# Mutating a minibinder against a Knr4/Smi1-like protein

The target was a Knr4/Smi1-like domain-containing protein from Bacillales.

Target sequence: MDVREFANRFQKRYPEVDRYEVADHQDISEFEDRLGMKLPQSFCTFVSEFSNGIFLLDCEPIGGVSEKSPCGTVSKSKVILPDLPDKVHIRETDEFIASHRLISLTMFDAVANSNDHWVFICEDGTPNNEYRLGFISQSSKAIVKTLSSFEDWLTIFWDHDNEDEQAVPVFNTFYSTLDDRLEILSD

Starting binder: SVEKIKEQIRLVLRNVETFELKKEWIRRALRINGMTRKKVKEFIDVFEKHPDDLEVLFKKLEELIA

Folding the sequences together gives this model.
């Protein structure tokens, strides 16, 4: 599902939920210049039309692109994990990616004190910068899960959203299928 | 376990500087530990009234989990 359809479904299901002030095109352009990397077109649409960063479904701390974002900005993955090797292993495909090409989508976890996070795998020549996503394990210093795009990531989160009062949060269900869980869900 | 959630709340209160961000990180901590959005709202309403009173906050937390 694309970002605009996600936003429409979100507004219908949660009309009472306030979102953060959006970024404008100048905010995005200035941020990309400082970052040294182009962001996915779908993510640019997300921060400019939906929310400039957000705790997605009260769970996932998605970074924004300016000081207007209350949960901070996306950044080079080495800001979160200084110990990343220069070439990061992608386990599912046995590929290697230079660590400076990894841009965090999700922020440092102040609750779990965990550096596990989602990244854009910023590969040259990707149409509209719609990079694959990777999940970095702090323990292995490797990418242990990949998704085809940011919009695929949003679709998975939306499909796991559970409004039932007794339901397990989408975060617990989604991450329970990974080798490395966020420290929040364990001791 | 309720003790893990209490420690997560202590970490937020220690590490997060602004009151508004404390609320966001606490909502996340409660949601990822299985609390419904309704119960999370009830807890945050108490936090807004008693932001510095851990005894009140932890009593409310135990009530909501029970």
């Amino acid at each position: 599902m694309d970002v605009r359809e996600f936003a429409n479904r979100f507004q219908k299901r949660y009309p009472e939920v306030d979102r953060y002030e959006v970024a404008d095109h100048q905010d995005i352009s200035e941020f990309e210049d400082r970052l040294g990397m182009k962001l996915p077109q779908s993510f640019c649409t997300f921060v400019s039309e939906f929310s400039n960063g957000i705790f997605l479904l009260d769970c996932e701390p998605i970074g924004g692109v300016s000081e207007k974002s209350p949960c901070g900005t996306v950044s080079k993955s080495k800001v979160i994990l200084p110990d990343l090797p220069d070439k990061v292993h992608i386990r599912e495909t046995d590929e290697f990616i230079a660590s400076h090409r990894l841009i965090s989508l999700t922020m440092f976890d102040a609750v779990a004190n965990s550096n596990d996070h989602w990244v854009f795998i910023c590969e040259d020549g990707t149409p509209n910068n719609e990079y694959r996503l990777g999940f970095i394990s702090q323990s292995s210093k490797a990418i242990v899960k990949t998704l085809s795009s940011f919009e695929d990531w949003l679709t998975i989160f939306w499909d796991h959203d559970n409004e039932d009062e007794q339901a397990v949060p989408v975060f617990n269900t989604f991450y329970s299928t990974l080798d490395d869980r966020l420290e929040i869900l364990s001791d | 376990s309720v003790e893990k959630i209490k420690e997560q709340i202590r970490l937020v209160l220690r590490n997060v500087e602004t009151f508004e961000l404390k609320k966001e990180w606490i909502r996340r901590a409660l949601r990822i530990n299985g609390m419904t959005r309704k119960k999370v709202k009830e807890f945050i309403d108490v936090f807004e009234k008693h932001p510095d009173d851990l005894e009140v906050l932890f009593k409310k937390l135990e009530e909501l989990i029970a």

All structures and effects on binding described here were computed, not measured.

## Helix 2 and its neighbors

Round 1 applied L21M/R28K/R37K/K38E to the starting binder, the initial reference, and the modelled interaction got weaker. Binder R28 had formed a salt bridge with target D109 and a hydrogen bond to the target C59 backbone, while R37 had paired with target D58 and D161. The variant could not be placed reliably. Lysine keeps the charge but lacks arginine's broad hydrogen-bonding head, a possible cause that was not separated from the other mutations.

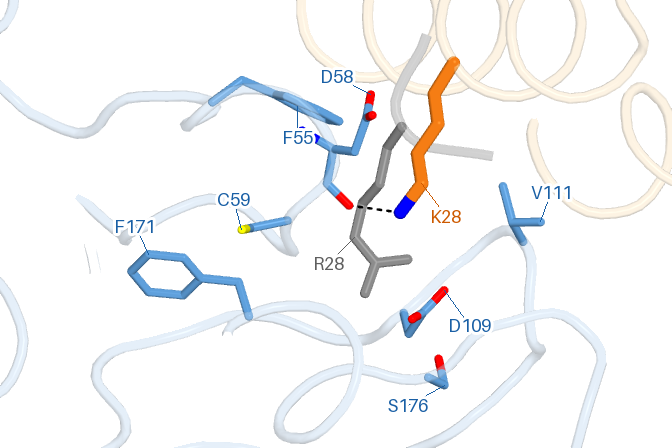
R28K near target F55, C59 and D109, with the old side chain gray, the new one orange and target residues blue. The close-ups each come from a single predicted structure, whose polar contacts are dashed; the description keeps to bonds found in a majority of the models.

In round 2, L11N/F19I/E24M/E55D gave a predicted gain and became the reference. On helix 1, L11 had only grazed the target, whereas N11 hydrogen-bonded to the target V111 backbone, and nearby N15 picked up contacts with target F108 and A110. On helix 2, M24 lay against target F55 as glutamate had, plausibly a better nonpolar partner for the ring. Binder positions 19 and 55 made no lasting contact.

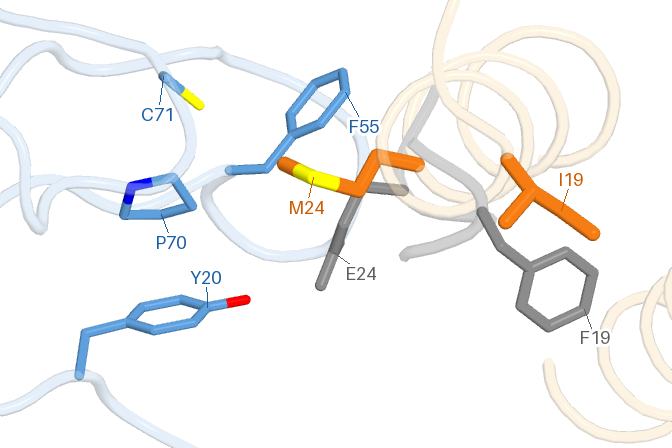
E24M and F19I, with target Y20, F55, P70 and C71.

Round 3, N15S/R31P/G34S/T36Y, was computed to be strongly unfavorable, leaving no dependable binding mode. Serine may have been too short to keep the hydrogen bonds from binder N15 to target A110 and N113, and proline at position 31 could have distorted helix 2.

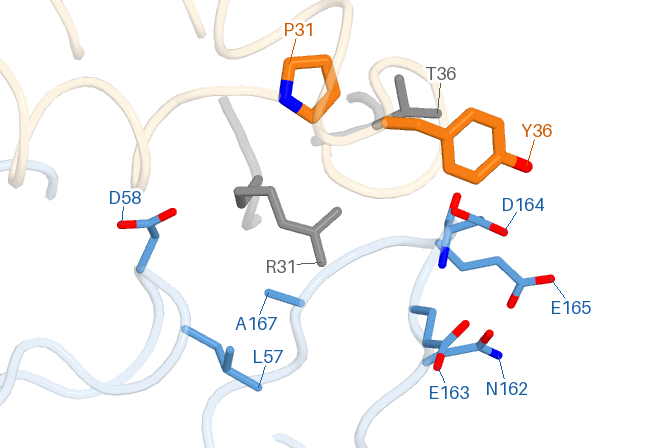
R31P and T36Y laid onto the earlier design's pose, near target L57, D58 and E165.

With M24W/I32Y in round 4, the design was far less likely to bind, by the model, and its position became uncertain. Binder M24 had rested on target F55, and I32 had lightly touched target V111 and P169. Larger aromatic rings at these helix 2 sites may not have fitted.

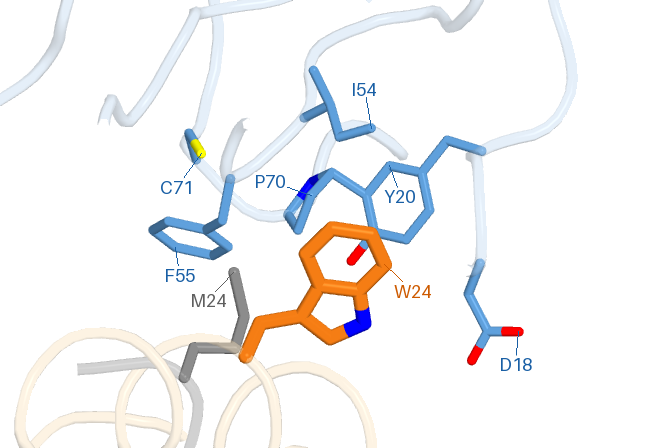
M24W beside target Y20, F55 and P70.

## Helix 1 and the following loop

Round 5 tested N11D alone, and the binder was predicted to bind more weakly. The hydrogen bond to the target V111 backbone disappeared, as did the contacts of binder N15 with target F108 and A110. Asparagine can donate a hydrogen bond to a backbone carbonyl and aspartate cannot, so the amide probably helped hold this stretch of helix against the target loop.

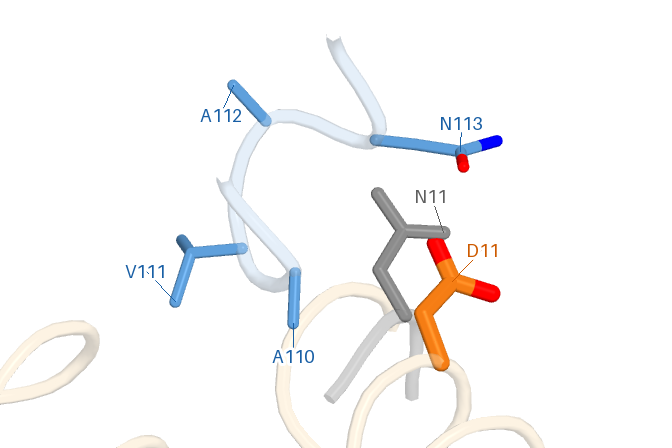
N11D beside target A110, V111, A112 and N113.

Round 6 tested T18E, a large predicted gain that was carried forward. Neither side chain at this loop position held a steady contact with the target. Elsewhere, binder R28 gained a backbone-to-backbone hydrogen bond with target D58 and left target F55. These shifts did not clearly explain so large an effect.

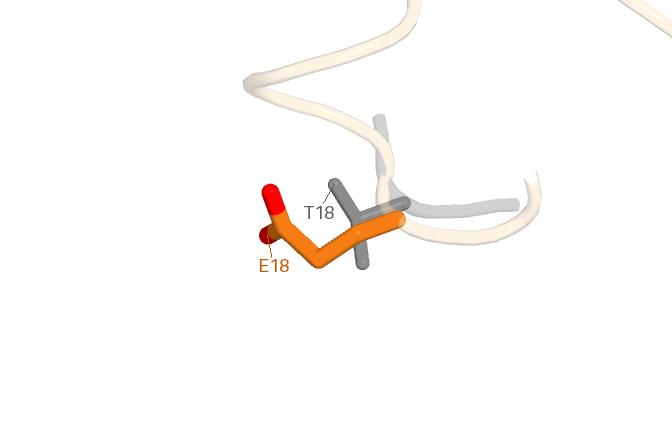
T18E, with no target residue close enough to draw.

Q8G/V56I, in round 7, weakened the modelled interaction. Binder Q8 had packed against target V111, which glycine only brushed, although V12 gained contact with target A110 and R28 with target F171. Position 56, on helix 4, stayed out of the interface. The contacts did not show which mutation was responsible.

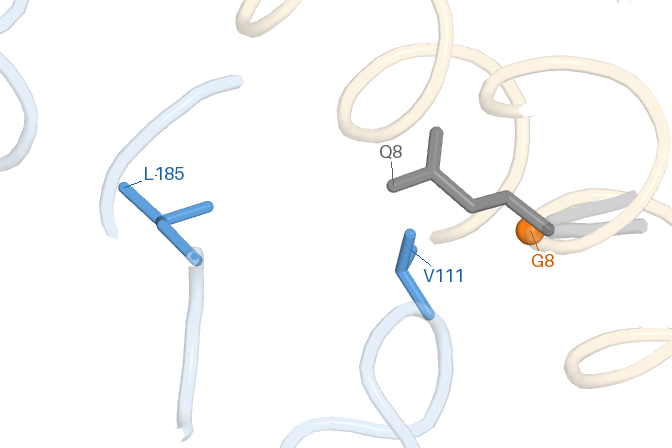
Q8G near target V111 and L185.

## The helical face and its flanking loops

Round 8 introduced W25L/R27K, and the predicted loss was large. Binder W25, on helix 2, had spread across target F55, P61, M107, D109 and A110, while leucine made only glancing contacts. Binder N15 also let go of target F108 and A110. K27 still lay against target D58, which pointed to the missing indole ring as the likelier cause.

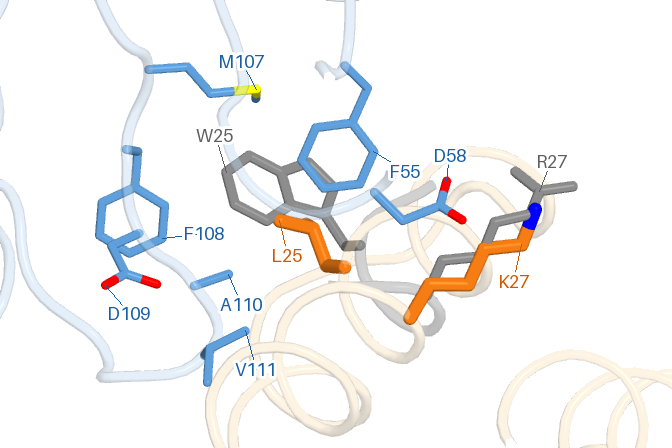
W25L and R27K, with target F55, D58, M107 and A110.

In round 9, M35L/T36S was computed to be unfavorable. Both sites lay in the loop after helix 2. Binder T36 had touched target E165 and serine did not, perhaps for want of threonine's methyl group. Neither residue at position 35 engaged the target.

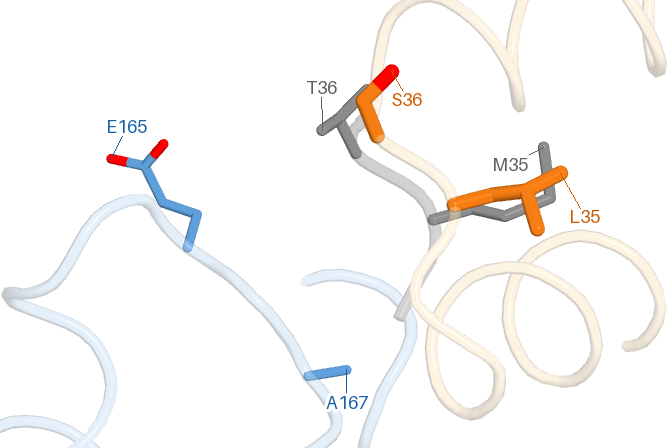
T36S and M35L near target E165 and A167.

Round 10 combined Q8G/L21G, which was predicted to bind much more tightly and became the reference. The glycines gave up firm packing on target V111 and a faint contact with target P70 and C71, respectively. Binder V12 reached target A110, and R28 returned to target F55 while losing its backbone bond to target D58. Trimming side chains may have let the helices settle differently. Since Q8G had lost with V56I on the same reference, its partner mutation evidently mattered.

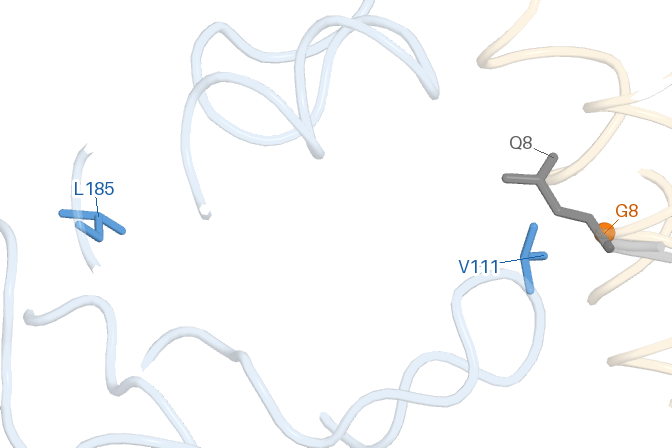
Q8G with target V111 and L185.

R28V/A29Y/M35W/R37H made binding far less likely in round 11, by the model, and no trustworthy complex emerged. Valine could not reproduce the salt bridge from binder R28 to target D109 or its hydrogen bond to target C59. Binder A29 had sat against target V111, where tyrosine may have been too bulky.

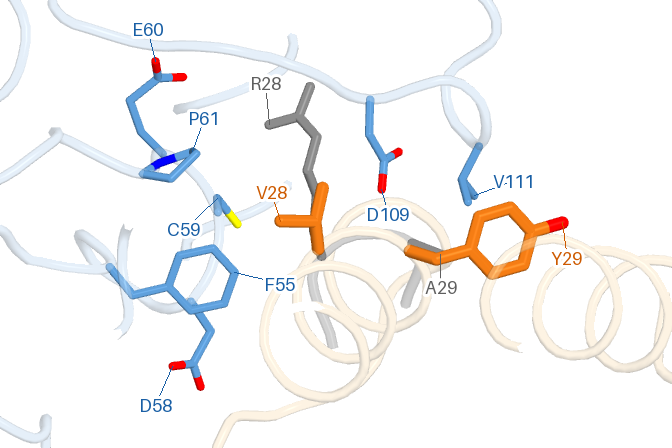
R28V and A29Y among target F55, C59, D109 and V111.

Round 12, N11A/N15D/W25Y/R31Y, brought a large predicted loss and an unresolved binding position. It removed both helix 1 amides that had bonded to the target's A110–N113 loop, shrank the ring at binder position 25 and replaced an arginine lying against target D58. Any of these could have contributed.

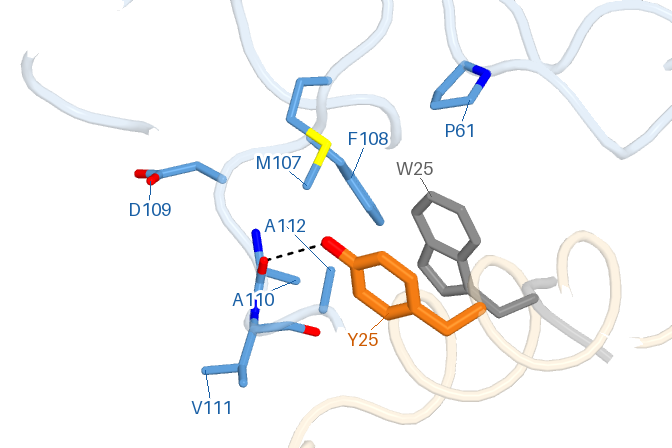
W25Y beside target P61, M107, D109 and A110.

With M35L/H50Y in round 13, the modelled interaction got stronger, and both mutations were kept. Neither loop position had a persistent target contact before or after, so the contacts offered no explanation. M35L had also been part of a losing pair and could not be credited alone.

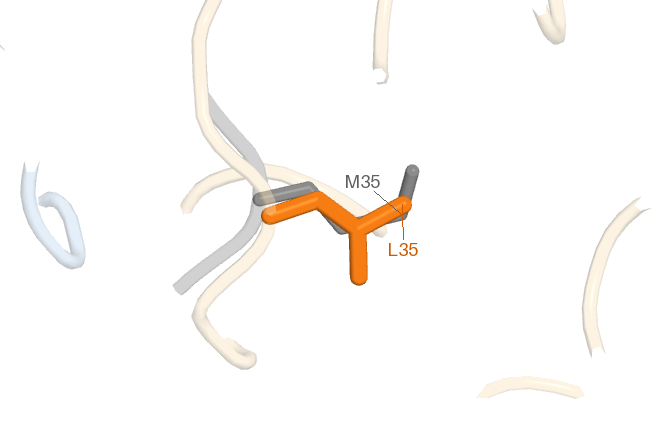
M35L, with no target residue near enough to show.

Round 14 made E17D/M24K/L35F/V56I, and the design was predicted to bind much more weakly. Of these sites, only position 24 touched the target: methionine had covered target F55 and P70, while lysine kept only F55. Binder R28 left target F55 and formed a salt bridge with target E60. A charge may suit this nonpolar patch poorly, consistent with round 2, though neither round isolated it.

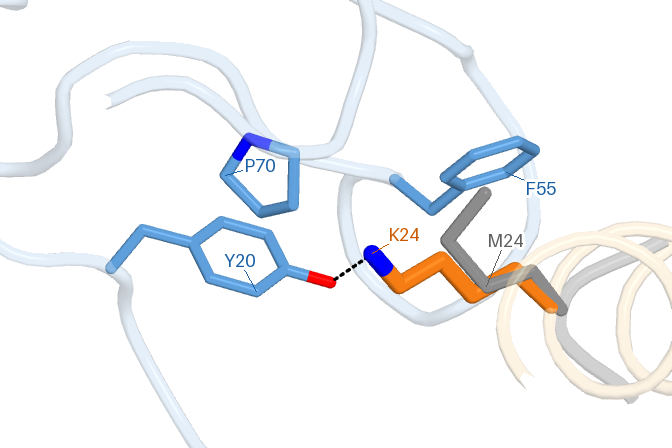
M24K beside target Y20, F55 and P70.

## Helix 2 against the target's strands and loops

In round 15, R31Y/N33K was computed to be highly unfavorable, with no well-defined placement. Binder R31 had lain against target D58 and hydrogen-bonded to the backbone of target E165 and A167, whereas N33 had only skimmed target Q166. Tyrosine probably matched this acidic region less well than a flexible, positive arginine.

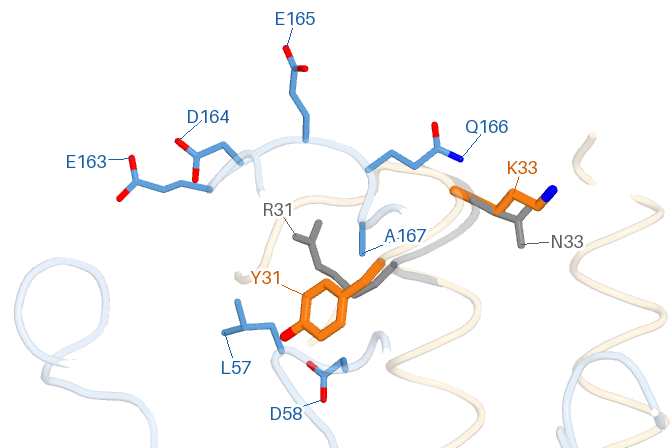
R31Y and N33K laid onto the earlier design's pose, near target D58, E165, Q166 and A167.

Round 16 changed only W25I, and the modelled interaction became much weaker. The binder no longer docked convincingly. This isolated the importance of its tryptophan, since a short, branched side chain presumably could not span the surface from target F55 and P61 to M107 and A110.

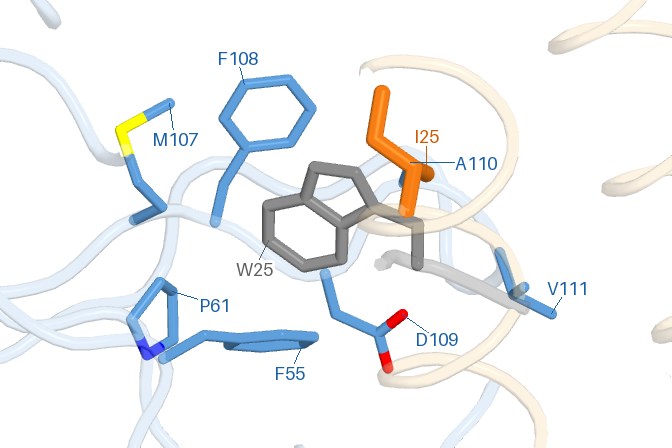
W25I among target F55, P61, M107 and A110.

N15Q/W25V/R28Y/I32N produced a large predicted loss in round 17, leaving the bound arrangement in doubt. Losing W25 may have been enough, given round 16. The mutations also replaced the binder's partners for target F108, D109 and P169, at positions 15, 28 and 32 respectively.

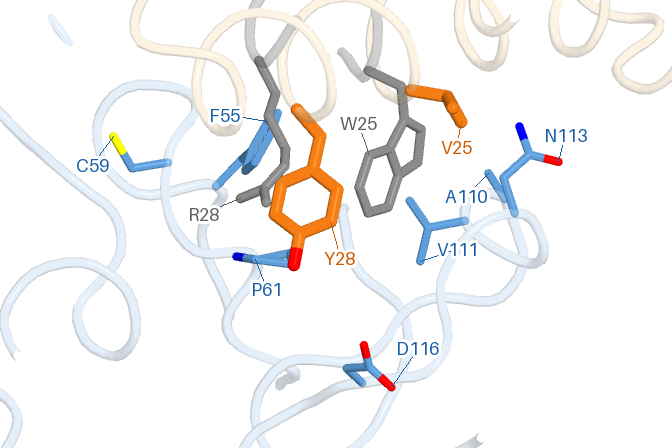
R28Y and W25V, with target F55, C59, P61 and V111.

Round 18 tried N11E/M24I/R27H/G34S, which the model made far less likely to bind and could not position with confidence. Like aspartate, glutamate at binder position 11 lacked a donor for the target V111 backbone. Isoleucine and histidine may also have lacked the reach of M24 toward target F55 and P70 and of R27 toward target D58.

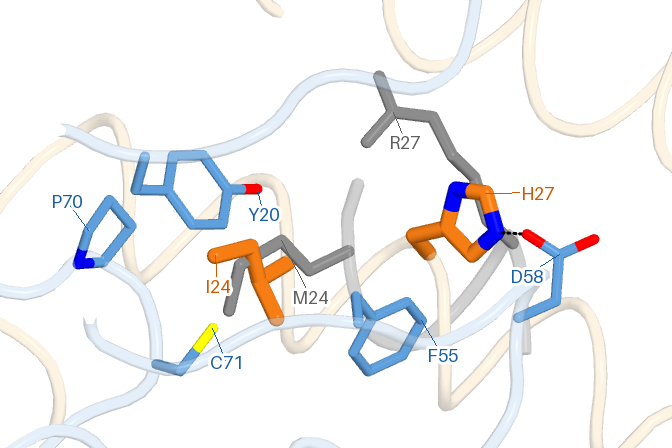
M24I and R27H near target F55, D58 and P70.

## The whole interface

The best design came from round 13 and carried Q8G/L11N/T18E/F19I/L21G/E24M/M35L/H50Y/E55D. It was predicted to bind much more tightly than the starting binder, with a confidently modelled interface.

Final binder: SVEKIKEGIRNVLRNVEEIEGKKMWIRRALRINGLTRKKVKEFIDVFEKYPDDLDVLFKKLEELIA

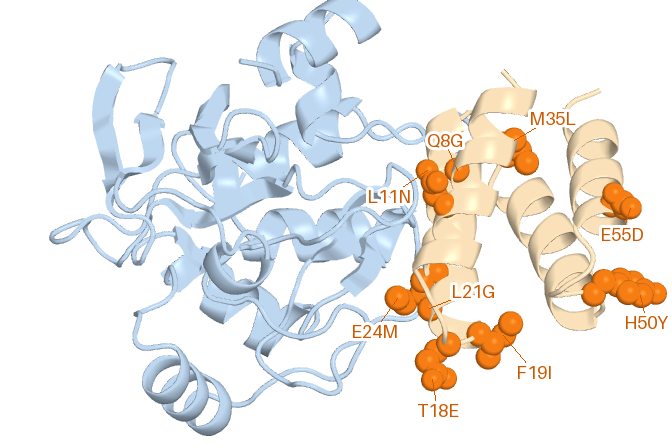
The final complex, with the target pale blue, the binder pale orange and side chains that differ from the start as orange spheres.

The predictions favored a tryptophan at binder position 25, covering target F55, P61, M107, D109 and A110, and a neutral hydrogen-bond donor, asparagine, at position 11 facing the target V111 backbone. Single mutations supported both, as well as glutamate at position 18, whose benefit remained unexplained.

Combined mutations gave less direct support for the rest: N15 against the target's F108–N113 loop, a flexible nonpolar M24 on target F55 and P70, R28 reaching target D109 and C59, and R27 and R31 beside target D58. The favored design also had small residues at positions 8, 21 and 29, aliphatic V12 and I32, and R37 paired with target E16.

The predictions argued against shrinking W25 or placing an acid at position 11. More tentatively, they disfavored replacing the helix 2 arginines, putting a charge at position 24, and adding proline or extra aromatic bulk to the contact face of helix 2.